Engineer: The target is an NYN domain-containing protein from the Fusarium sambucinum species complex: MSVKNIYIDDSNLAIGGKTLHNRQATMPCAFWNYKISVLYANIMEQFHANEYETGHLHFYGADLDRNPQLGFLRANGLAYGYDCPRNGRGREKEADVVLAIDMIGHATMWSDIGMPCDIALVSGDGDFFPAVARALFFGSNVHVWSWRGSISQKFVRLETSLNDYPLHGVGQFSIHYLDPHLQQLTS

The starting design is an 87-residue minibinder: SDRKEKMMKQMAVHLPLFLMKFYGVEDPDDGDNDEKEEELLETISEAIDEVMEELEENGEPDVDDEEFSKLVQDKFYEEMEKIQEEN

Where do they meet?

Analyst: The target offers a largely hydrophobic helical surface, including Phe129, Pro130, Ala133, Phe137, Leu158 and Leu162, along with the basic Arg134, Lys154 and Arg157. A target loop adds Tyr165, Pro166, Leu167 and His168. The binder meets this site mainly through helix 1, with parts of a loop and helix 3. All structures and outcomes here come from prediction, and none from measurement.

Engineer: What comes of valine in place of the binder's Met20?

Analyst: Met20, in helix 1, rests against the target's Phe129, Pro130 and Ala133. The edit is predicted to be highly advantageous and gives the new running best. Valine keeps those partners and adds target Arg134, through packing and a backbone hydrogen bond. Binder residues Pro16, Leu17 and Phe18 also gain contacts, so the shorter side chain probably lets the helix settle closer.

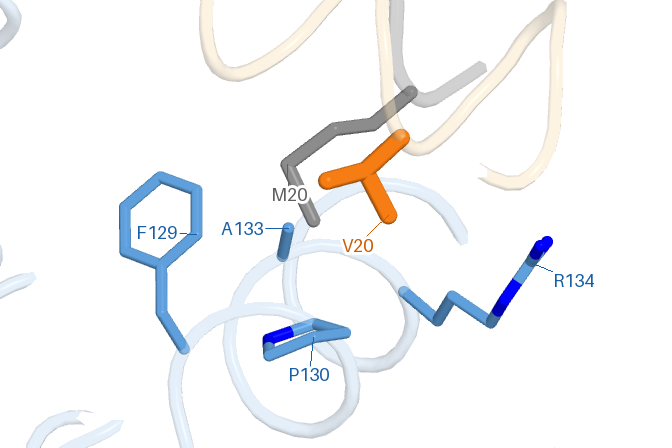
Valine in place of Met20 near target Phe129, Pro130, Ala133 and Arg134, with the old side chain gray, the new one orange and target residues blue. In every panel, a dashed line is a polar contact in that particular model; the text follows the consensus of the predictions, so the two can differ.

Engineer: And leucine in place of Tyr77?

Analyst: Tyr77, in helix 3, leans on the target's Phe137. The edit is predicted to be tolerated, without gain, so tyrosine stays. Leucine makes no lasting target contact, suggesting that this aromatic pairing contributes little.

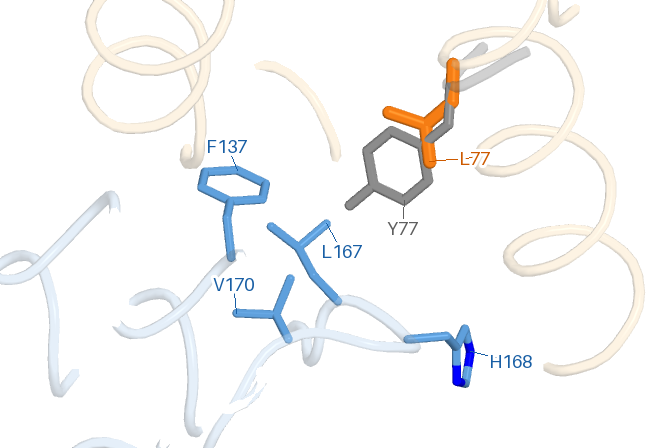
Leucine in place of Tyr77, with target Phe137, Leu167, His168 and Val170.

Engineer: How does histidine in place of Asp29 fare?

Analyst: Asp29, a loop residue, touches the target's Lys154 and forms a salt bridge with its Arg157. Histidine is superior by the score and joins Val20 in the running best. It lies against target Phe129 and Lys154, and binder Leu17 now reaches Phe129 too. The Arg157 salt bridge goes, as does one between binder Asp27 and Lys154. Covering the aromatic ring may be worth more than charge pairs that compete with water.

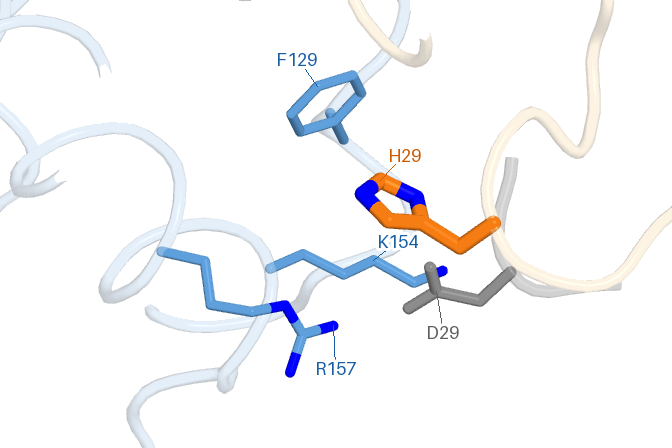
Histidine in place of Asp29, with target Phe129, Lys154 and Arg157.

Engineer: What about tyrosine in place of Phe18?

Analyst: Phe18, in helix 1, contacts the target's Phe137 and Leu167. This edit is expected to hurt and is dropped. Tyrosine retains Phe137 but loses Leu167, perhaps because its polar hydroxyl fits poorly in this hydrophobic spot and shifts the ring.

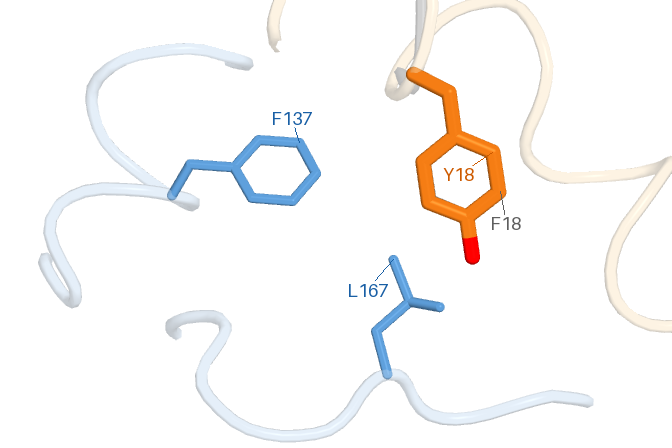
Tyrosine in place of Phe18, with target Phe137 and Leu167.

Engineer: The next step puts aspartate in place of Glu26. What happens?

Analyst: Glu26, in the loop, only grazes the target's Pro130. The result is about level by the score, and the running best stands. Aspartate has the same charge and the same faint contact, so length seems unimportant here.

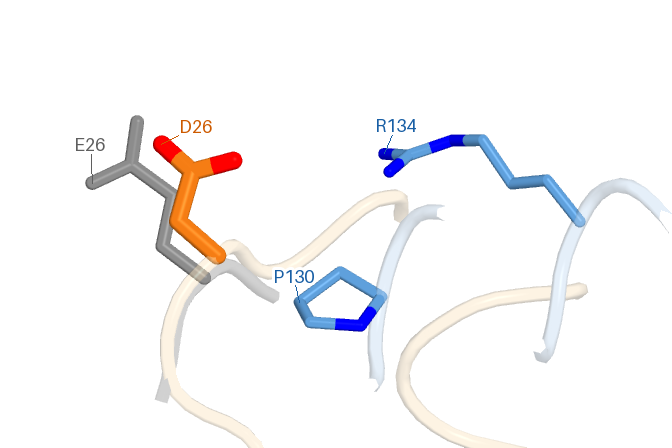
Aspartate in place of Glu26, with target Pro130 and Arg134.

Engineer: And threonine in place of Asp74?

Analyst: Asp74, in helix 3, scarcely reaches the target's His168. The edit is predicted to be neutral and is not kept. Threonine has no consistent target partner, but there is apparently little to lose.

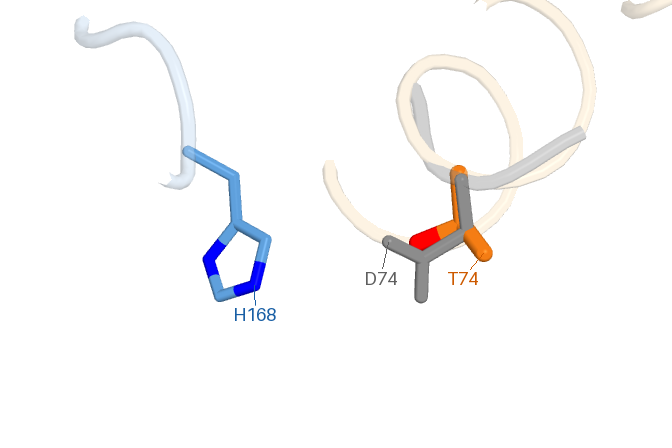
Threonine in place of Asp74, with target His168.

Engineer: What does serine in place of Pro28 do?

Analyst: Pro28 sits in the loop, against the target's Phe129. Serine is predicted to be damaging, so proline remains. The serine has no stable hold on the target, binder His29 loses Phe129 and Lys154, and binder Leu17 also loses Phe129. The binder's Glu26 gains packing with Pro130 and a salt bridge to Lys154, without making up the difference. Proline's rigid ring likely holds the loop in a shape that covers Phe129.

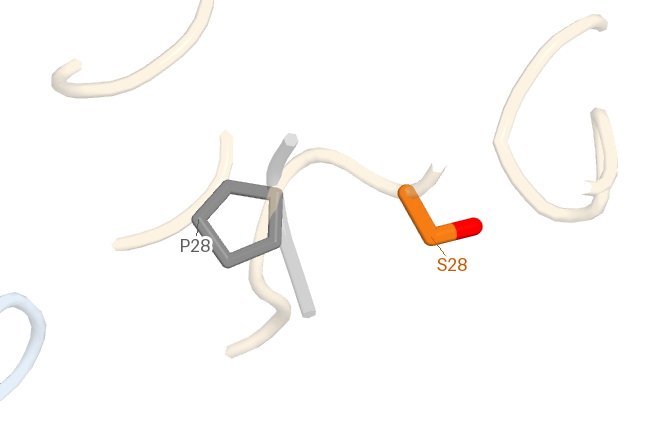
Serine in place of Pro28, with the old binder laid onto the new pose.

Engineer: How about leucine in place of Gln10?

Analyst: Gln10, in helix 1, lies against the target's Tyr165. Leucine is inferior by the score and is set aside. It still touches Tyr165, which gains contacts with binder Met7, Met11 and Ser69 while losing binder Val13. That reshuffling does not clearly explain the decline.

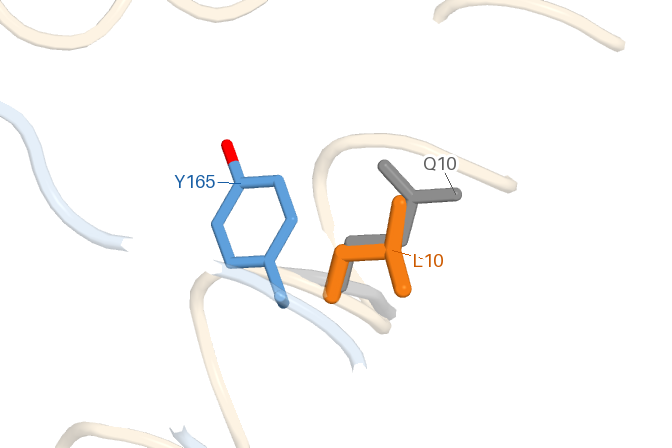
Leucine in place of Gln10, with target Tyr165.

Engineer: And histidine in place of Asp74?

Analyst: This is again the aspartate at the fringe of target His168. The edit is expected neither to help nor to hurt, and Asp74 stays. Like threonine, histidine finds no steady contact, so the position appears peripheral.

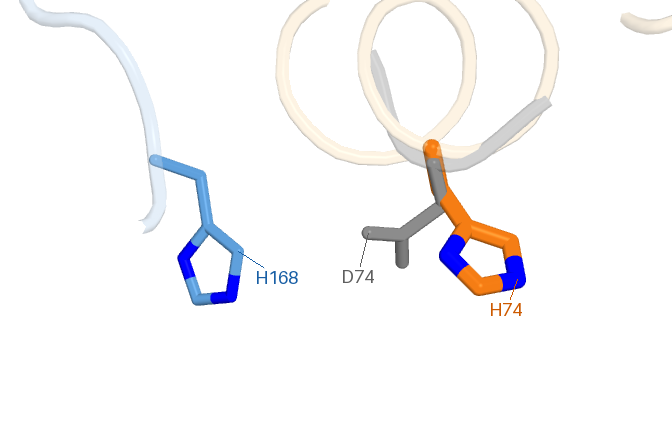
Histidine in place of Asp74, with target His168.

Engineer: What follows from serine in place of Asp30?

Analyst: Asp30, in the loop, just brushes the target's Lys154. Serine is predicted to be tolerated, leaving the running best unchanged. It has no persistent target contact, which suggests that the negative charge adds little here.

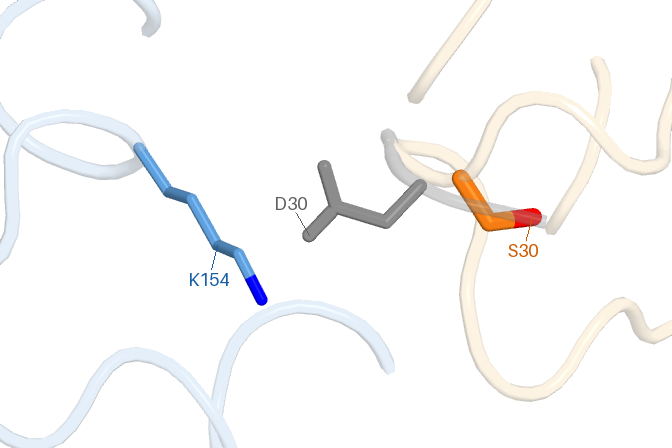
Serine in place of Asp30, with target Lys154.

Engineer: What about isoleucine in place of Pro16?

Analyst: Pro16, within helix 1, presses on the target's Phe129. The edit is predicted to be severely damaging and is discarded. Isoleucine still meets Phe129, but binder Val20 no longer does. Proline usually disfavors a helix, yet here its compact ring, or a bend it imposes, may let both residues fit against Phe129.

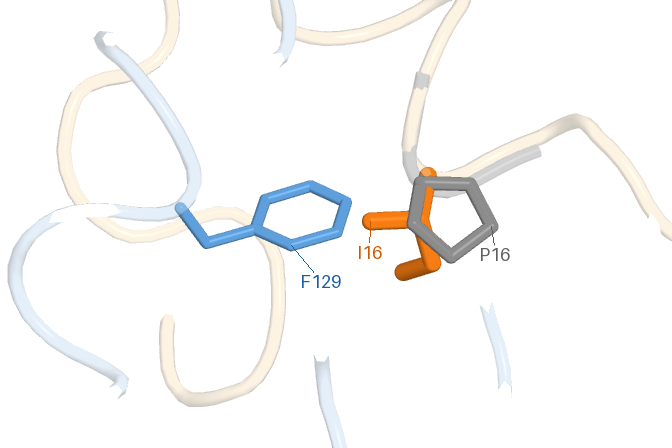
Isoleucine in place of Pro16, with target Phe129.

Engineer: How does glutamine in place of His29 compare?

Analyst: His29 contacts the target's Phe129 and Lys154 from the loop. Glutamine is inferior by the score, so histidine is retained. Glutamine keeps Lys154 and hydrogen-bonds to target Arg157, but gives up Phe129. Both aspartate and glutamine thus engage Arg157 and trail histidine, supporting the inference that Phe129 is the more valuable partner.

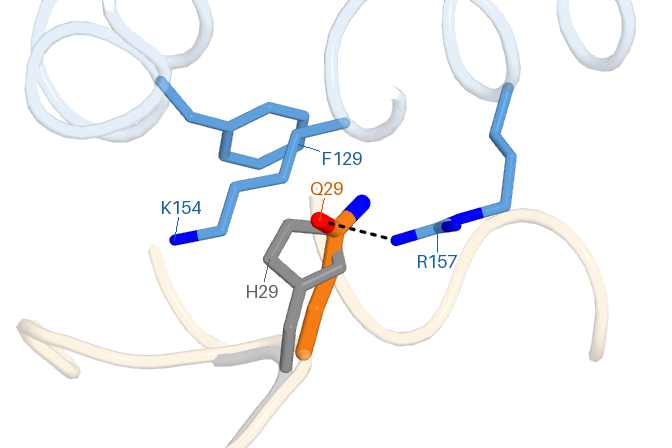
Glutamine in place of His29, with target Phe129, Lys154 and Arg157.

Engineer: And leucine in place of His14?

Analyst: His14, in helix 1, nestles among the target's Ser161, Leu162, Tyr165 and Leu167, and hydrogen-bonds to the backbone of Tyr165. The edit is expected to hurt badly and is not carried forward. Leucine touches the same residues but cannot make that bond, and binder Val13 loses Ser161 and Tyr165. The histidine probably positions this stretch of helix in a way that leucine's packing alone cannot.

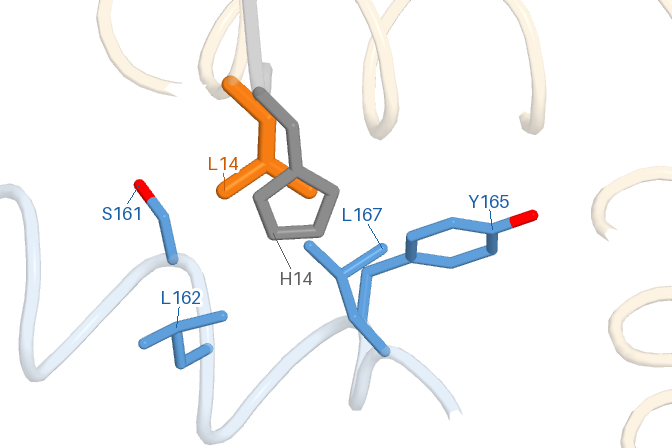
Leucine in place of His14, with target Ser161, Leu162, Tyr165 and Leu167.

Engineer: The next step has asparagine in place of Gly24. What changes?

Analyst: Gly24, in the loop, makes only glancing contact with the target's Arg134. The designs are about equal by the score, so glycine stays. Asparagine packs against Arg134 and hydrogen-bonds to it, but that bond may simply replace one with water.

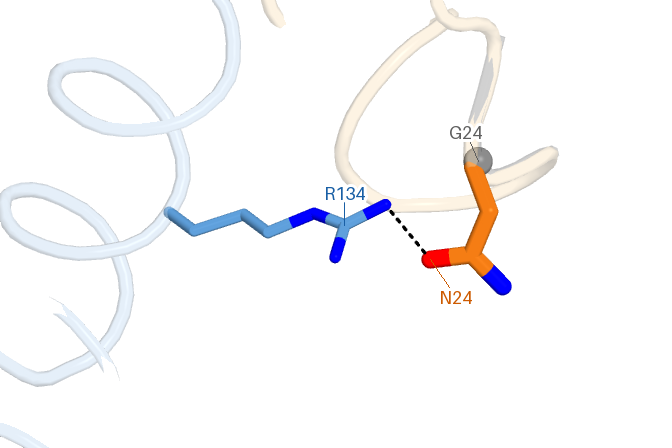
Asparagine in place of Gly24, with target Arg134.

Engineer: What of phenylalanine in place of Gln10?

Analyst: Gln10 still rests on the target's Tyr165. Phenylalanine is predicted to be tolerated, and the running best keeps glutamine. The ring reaches target Pro166 as well as Tyr165. Taken with leucine, this suggests that extra hydrophobicity buys nothing here, though why the two differ is uncertain.

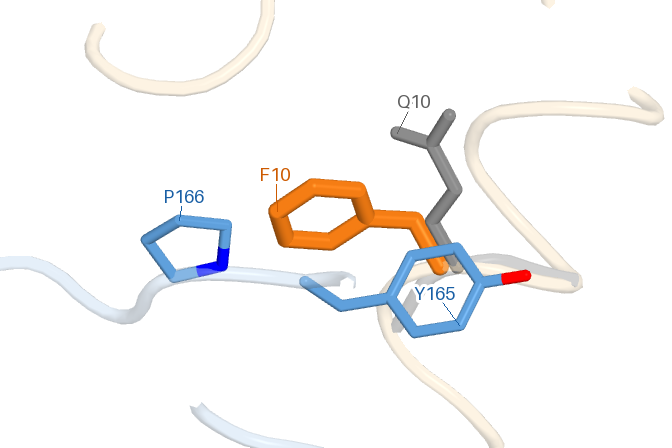
Phenylalanine in place of Gln10, with target Tyr165 and Pro166.

Engineer: And methionine in place of Val20?

Analyst: Val20 sits against the target's Phe129, Pro130, Ala133 and Arg134. Restoring methionine is far inferior by the score, so valine remains. Methionine loses Arg134, binder Pro16 comes off Phe129, and binder Phe18 comes off Phe137, although the salt bridge from binder Asp27 to Lys154 returns. With either Asp29 or His29 in the binder, the longer side chain seems to prop the helix away.

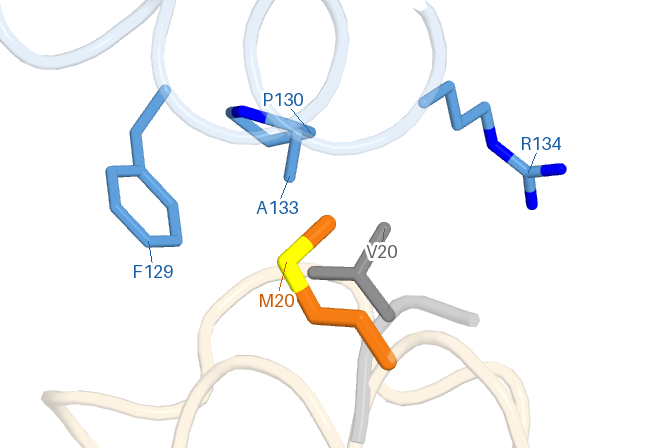
Methionine in place of Val20, with target Phe129, Pro130, Ala133 and Arg134.

Engineer: Which design is best overall?

Analyst: The one with valine in place of Met20 and histidine in place of Asp29. It is far superior to the start by the score, and its interface is predicted with confidence. Its sequence is: SDRKEKMMKQMAVHLPLFLVKFYGVEDPHDGDNDEKEEELLETISEAIDEVMEELEENGEPDVDDEEFSKLVQDKFYEEMEKIQEEN

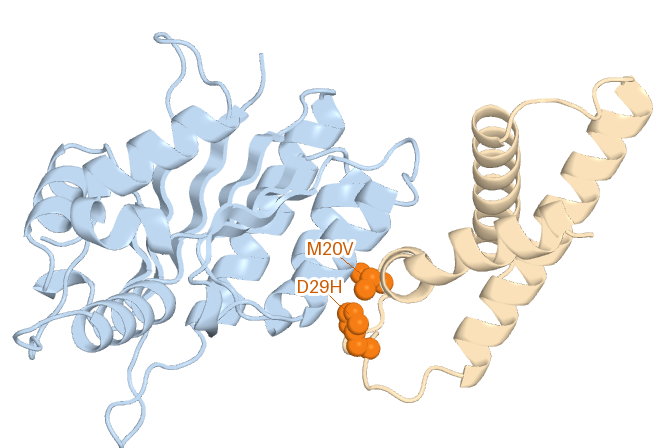
The final complex, with the target pale blue, the binder pale orange and the side chains that differ from the start as orange spheres.

Engineer: So what does this target want from a binder?

Analyst: The predictions favor close packing around the target's Phe129: a compact valine at binder position 20, prolines at 16 and 28, and a histidine ring at 29. Toward the target's Tyr165 and Leu167, they favor a hydrogen-bonding histidine at 14 and phenylalanine at 18. The binder's Val13, Leu17, Lys21 and Gln73 also line the modelled interface, though no edit tests them. Positions 24, 26, 30, 74 and 77 accept the edits tried without benefit, while position 10 accepts glutamine or phenylalanine better than leucine.

The predictions argue against a long side chain at 20, a hydroxyl on the ring at 18, replacing either proline, removing the hydrogen bond at 14, or trading contact with Phe129 for polar bonds to the target's Lys154 or Arg157.